# Shaping a nanobody against a staphylococcal DUF3168 protein

A surface that mixes exposed aromatic rings and methionines with charged and polar groups poses a double problem: a binder must cover the greasy parts without stranding the polar ones. This site, on a DUF3168 domain-containing protein from Staphylococcus, offered such a mixture, spread across strands, loops and a short stretch of helix. The effects described here come from a structural model and, though plausible, have not been tested by experiment.

Target sequence: MQSAQFQLFNYIFKQVSALGVPVITMRDYHDDVPYPFVMIQSMTDDEHKATFDSYTGRPSATLHIWGLDDDRGAHDALYMQVHNILSDDIALDGYTLFNAQINTNVSDNDTTEQTLIHTTINVEYDAH

Starting nanobody sequence: DVQLVESGGGLVQPGGSLRLSCAYSGSISSLFLVDWYRQAPGKERELVAGIEIDEGSGADSTNYADSVKGRFTISRDSAKNTVYLQMNSLKPEDTAVYYCNAFLMSRGKPAFYWGQGTQVTVSS

The two are predicted to dock like this:
């Protein structure tokens, strides 16, 4: 049985990938990734797993959505789909996650060529 | 204007220790990831250790190549804008140029940045 944290990461990756946009981890980023895309922070350190072998915490995830300012409607639609996925109760192997607490931050980031929309989503769950 | 500067390399005997530093500076609004890579002559660059910074959760996440697990430790001192690689029980096969690589946000854009590298030589 894998940790709740590792199972949550894989669940989110699978569900968000089904939306039909690129889903990557940070090390997969490159300039050719088409906008909009979703980036999921991964927690793959085996030493952290060993520290939490008797899990009592609240599973969490942080996601980033990057998009171009020229289609803010598409960015908002993607955000809403991701938010809906994160809001649901999640049945994992040996855990049930519920009571999602979602915090969202949106910023416009001007570059020399265009404005990028960056949405950061942090979610924490209760688990039993 | 983002700069990554590695230091702490040198010549050391097998079984010895070194601590590498990666100092980052410039217009940085968010730091997401710092990795140490190494490249030995005639070989491809390989990931050695990484630290992911998650400001939302407040917890850093670390990972290591199997070849260095238990011998190398990556850590961060945010007050000094520096990431460290503590290298213990060094072996001749650890000989390489070590590079710091960061994924960060500067001037509204996310990108990877590289340092120029520091030589580590493990030899009797």

Residues are numbered sequentially along each chain, without an antibody numbering scheme. In the starting model, the binder's F32, L33, F103, M105, P110 and F112 lay across the target's M26, R27, Y29 and W66. Binder D35 and E52 formed salt bridges with target R27, while CDR2 hydrogen-bonded to target Q41, S42 and T62. Each variant was compared with the template, the best design up to that point. All replacements were in the binder.

## L33D, R107M and F112E

Together, L33D, R107M and F112E were predicted to impair binding severely. The variant had no reliable placement on the target. In the template, L33 of CDR1 rested on target M26 and R27, F112 of CDR3 on R27 and Y29, and R107 only grazed D110 and T111. Carboxylates might seem natural partners for an arginine, but they probably made poor substitutes for this nonpolar cover.

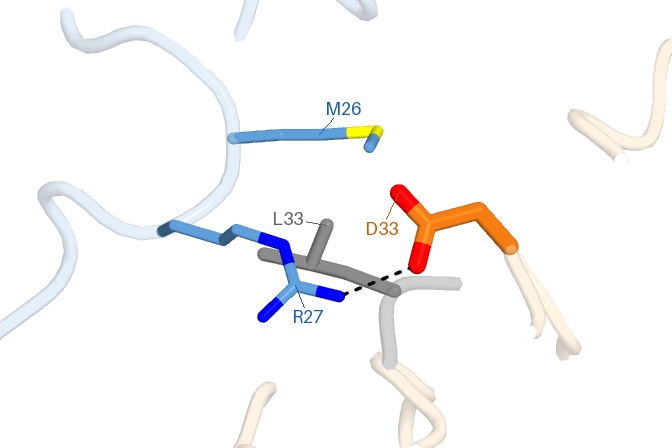
L33D beside target M26 and R27, with the old side chain gray, the new one orange and target residues blue. In every panel, a dashed line is a polar contact in that particular model; some don't hold up in repeat predictions, and the text doesn't count them.

## D35G, A111F and F112D

The calculation strongly disfavored D35G with A111F and F112D, and yielded no dependable complex. Glycine removed the group that paired CDR1's D35 with target R27, aspartate replaced the ring against R27 and Y29, and phenylalanine added bulk where A111 had just brushed Y29. Any of these could have been costly.

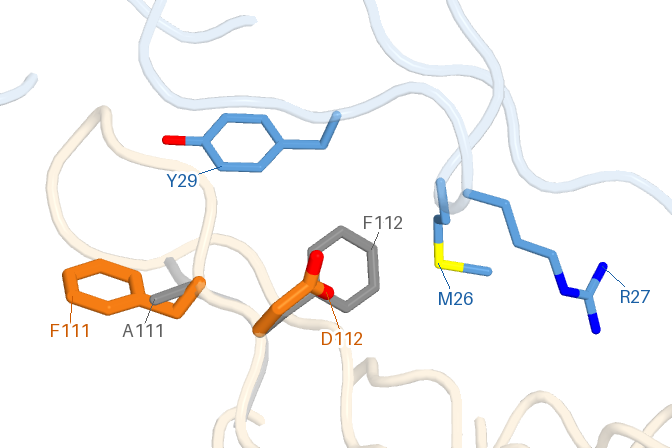
F112D and A111F near target M26, R27 and Y29, with the variant laid onto the earlier design's pose.

## L33P and S57T

L33P with S57T gave a large predicted loss. Again the binding mode was unresolved. Proline restricts the backbone and lacks leucine's reach toward target M26 and R27, which made it a likelier culprit than the mild change at CDR2's S57, on the fringe of target S60 and N122.

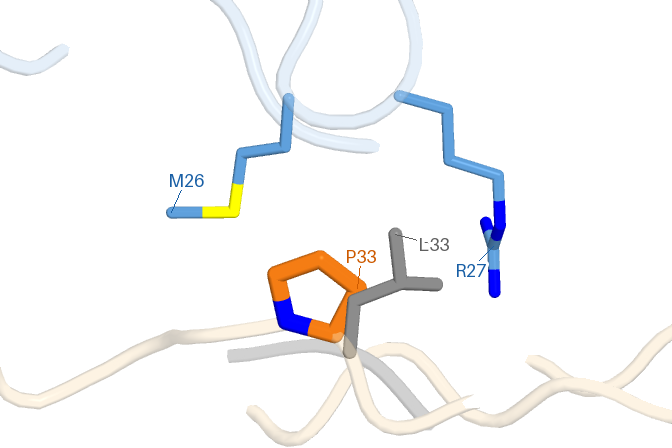
L33P with target M26 and R27.

## F32W

F32W left predicted binding about the same, and the template was kept. Phenylalanine at this CDR1 position had leaned on target M26, whereas tryptophan also reached H64, W66 and H118. There was evidently room for the larger ring, but its extra contacts brought no clear benefit.

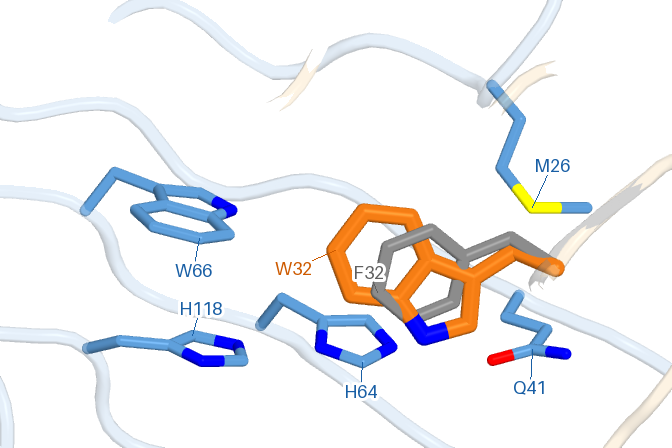
F32W among target M26, Q41, H64, W66 and H118.

## P110L

P110L was predicted to improve binding and became the template. Like proline, leucine at this CDR3 position packed against target Y29 and W66. Elsewhere, binder F32 gained contact with target H118, and binder M105 with target L116. A longer, flexible hydrocarbon side chain may have fitted the aromatic rings better and let its neighbors settle.

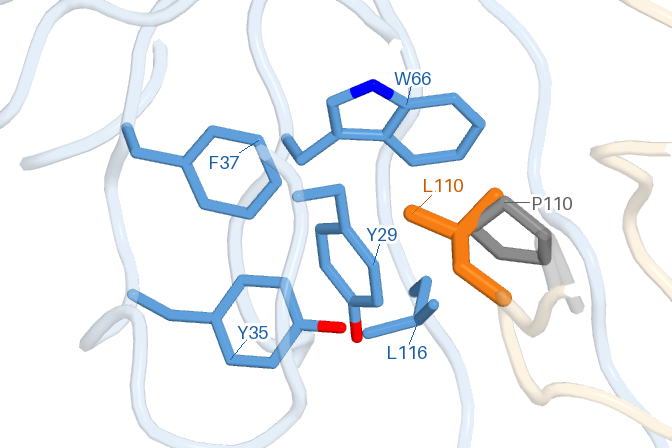
P110L with target Y29, Y35, F37, W66 and L116.

## F32I, I53V and K109Q

Combining F32I, I53V and K109Q was heavily disfavored by the calculation. F32 had by now spanned target M26, H64, W66 and H118, but isoleucine kept only M26 and W66. Valine lost I53's light touch on target Q41, although binder E52 now packed there, and position 109 merely shifted from grazing target E113 to Q114. Losing the ring against the histidines was a plausible cause, though it was not isolated.

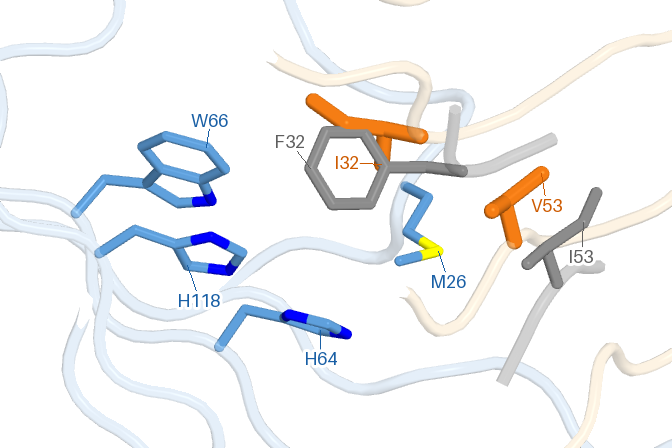
F32I and I53V, with target M26, H64, W66 and H118.

## D54N and L110H

A large predicted loss followed D54N with L110H. In CDR2, asparagine kept aspartate's hydrogen bond to target T62 and added one to Q41. Histidine still lay against target Y29 and W66, but binder F32 lost target H118 and binder M105 lost target N109. New contacts from binder D35 and E52 to target R27 did not compensate. The polar imidazole may have suited the aromatic patch less well than leucine.

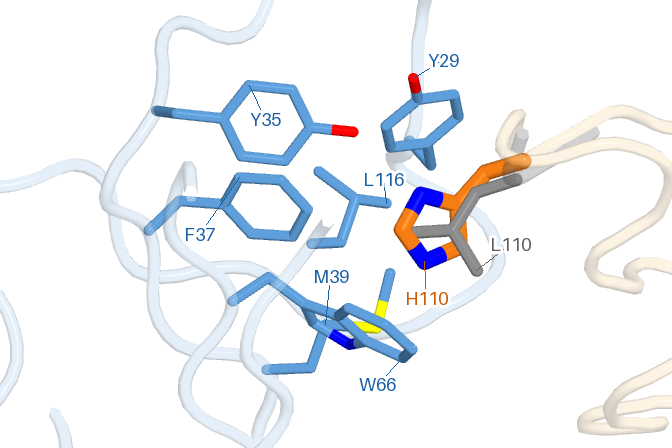
L110H with target Y29, Y35, F37, M39, W66 and L116.

## D54Q and M105L

The calculation favored D54Q with M105L, and both were carried forward. Glutamine preserved the hydrogen bond to target T62 without aspartate's charge. In CDR3, leucine kept methionine's packing on target W66 and N109 but gave up L116. These contacts did not explain the gain, and neither replacement could be credited alone.

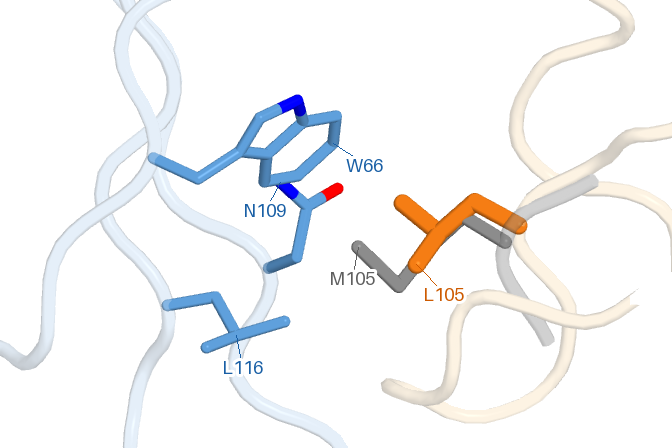
M105L beside target W66, N109 and L116.

## L33T

L33T was predicted to impair binding. Threonine still touched target M26 but no longer reached R27, which also lost its packing with framework L47. Binder E52 gained a salt bridge to R27 while losing a hydrogen bond to target Q41. The shorter, more polar side chain probably left the arginine's hydrocarbon stem less well covered.

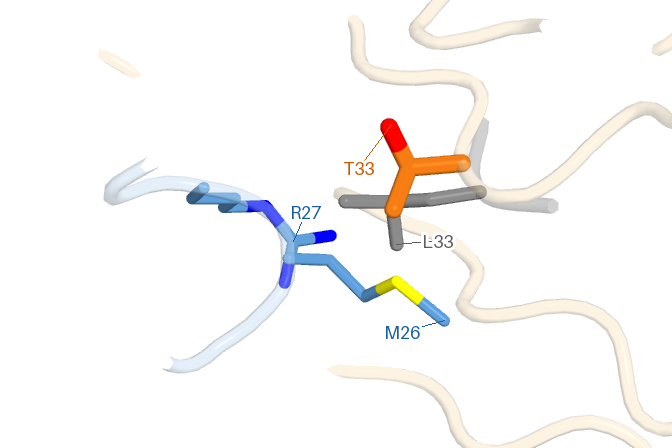
L33T next to target M26 and R27.

## Q54N

Q54N made no appreciable difference to the prediction and was not adopted. Either amide could hydrogen-bond to target T62. This tolerance suggested that L110H had been the main liability in the earlier variant containing N54.

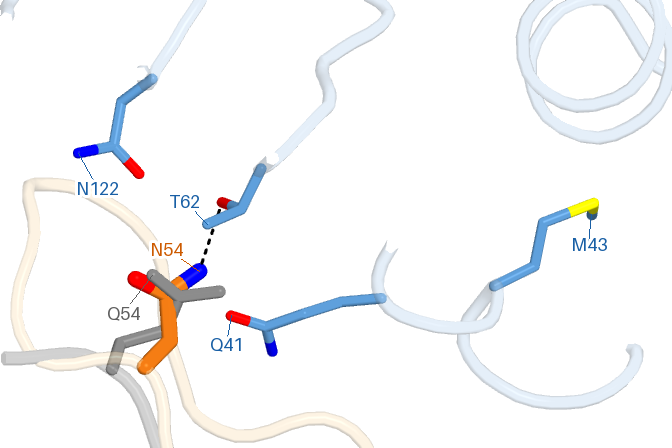
Q54N with target Q41, M43, T62 and N122.

## S30I and Q54N

S30I with Q54N was likewise neutral in the calculation, so the template stood. CDR1's S30 had made no lasting contact, and isoleucine only skimmed target H118. Asparagine this time brushed target T62 and N122 without the hydrogen bond. Position 30 seemed too peripheral for added hydrocarbon to help.

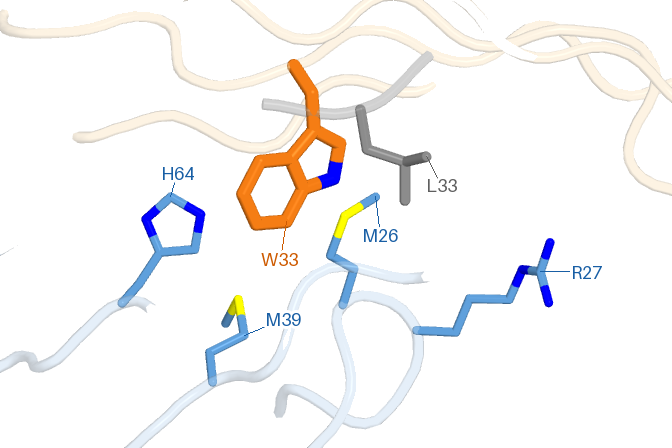
L33W with target M26, R27, M39 and H64.



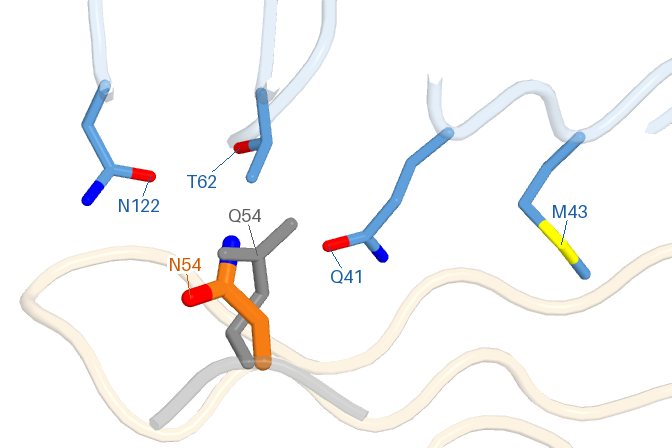
Q54N near target Q41, M43, T62 and N122.

## Q54N, G56S and S57T

Q54N, G56S and S57T together produced a predicted gain and defined the next template. Asparagine held the hydrogen bond to target T62 and packed on Q41 and T62. Neither G56 nor S57 had engaged the target consistently, but serine at 56 now grazed T120 and N122, and threonine at 57 rested on N122. Since Q54N alone had been neutral, the gain probably required one or both neighbors, perhaps through added contact or a less flexible CDR2.

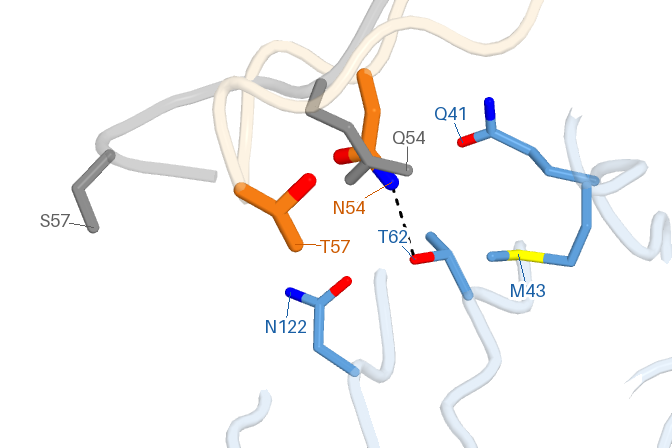
Q54N and S57T with target Q41, M43, T62 and N122.

## S56G and F112H

S56G with F112H was disfavored by the calculation. Glycine gave up the slight contact with target T120 and N122. Histidine stayed on target R27 and hydrogen-bonded to the M26 backbone, but lost phenylalanine's packing on Y29. Either loss might have outweighed the new bond.

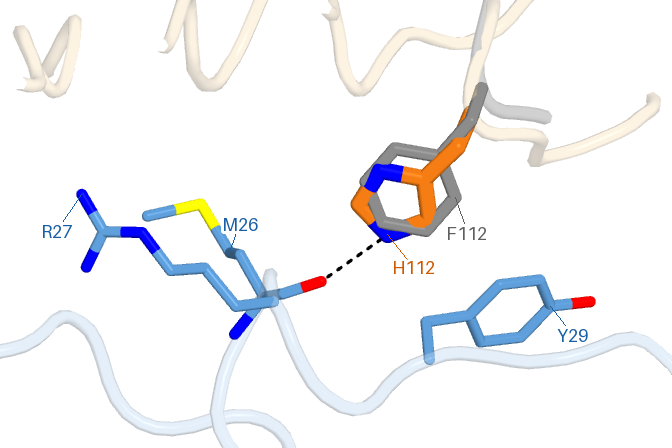
F112H with target M26, R27 and Y29.

## F112L

Predicted binding was essentially unchanged by F112L, and the template retained phenylalanine. Leucine kept target Y29 but released R27. Binder K109 and L110 gained packing on target T111 and F37, respectively, while binder F32 lost target H64 and H118. Nonpolar contact with Y29 thus appeared to matter more than an aromatic ring at position 112.

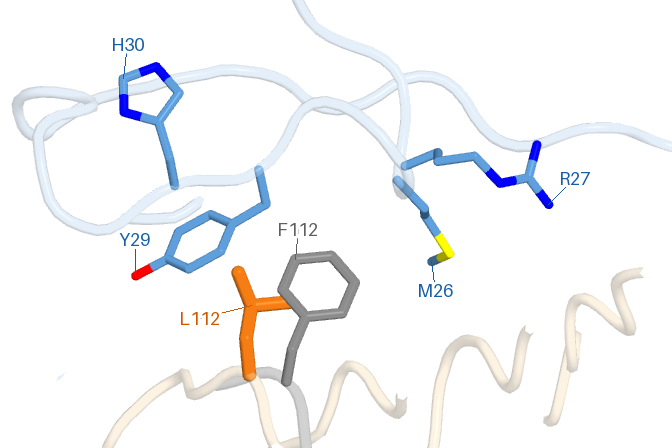
F112L with target M26, R27, Y29 and H30.

## F103S, L105I and L110G

F103S, L105I and L110G were jointly predicted to impair binding greatly. No credible complex emerged. F103 had covered target M26, Y29 and M39, L105 had met W66 and N109, and L110 had lain on Y29 and W66. Shrinking positions 103 and 110 while moving the branch point at 105 probably dismantled CDR3's hydrophobic face.

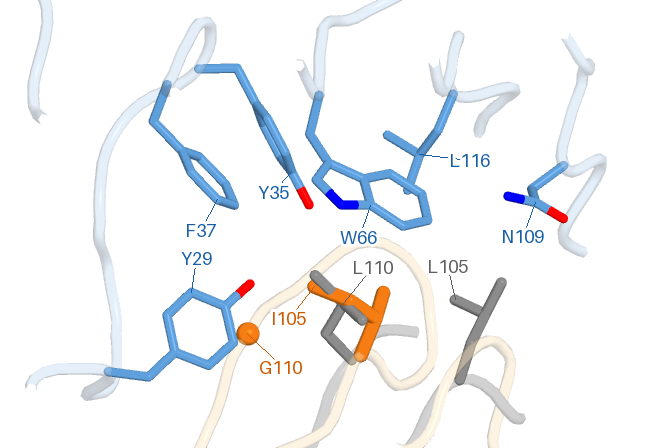
L110G and L105I with target Y29, Y35, F37, W66, N109 and L116.

## The resulting design

The best design carried D54N, G56S, S57T, M105L and P110L. It was predicted to bind far better than the starting nanobody, with a confidently modelled interface.

Final sequence: DVQLVESGGGLVQPGGSLRLSCAYSGSISSLFLVDWYRQAPGKERELVAGIEINESTGADSTNYADSVKGRFTISRDSAKNTVYLQMNSLKPEDTAVYYCNAFLLSRGKLAFYWGQGTQVTVSS

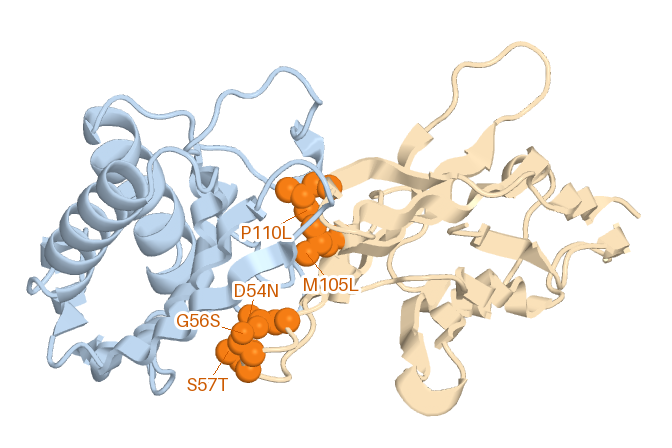
The whole final complex, with the target pale blue, the binder pale orange and side chains that differ from the start as orange spheres.

## What this target wants

The predictions favored nonpolar cover over target M26, Y29, M39 and W66, supplied by binder F103, L105 and L110. Position 32 accepted either phenylalanine or tryptophan, and position 112 phenylalanine or leucine. Target R27 was held in two ways, by packing from binder L33 and L47 and by polar contacts from D35 and N63. Along target Q41, S42, T62 and N122, the favored CDR2 combined hydrogen bonds from E52, the I53 backbone and an amide at 54 with small hydroxyl-bearing residues at 56 and 57.

The calculations argued against replacing L33 with a smaller polar residue or a much larger ring. With less certainty, because these replacements came in groups, they also argued against charge or proline at 33, acids or histidine at 112, histidine at 110, and trimming side chains at 32, 35, 103 or 110.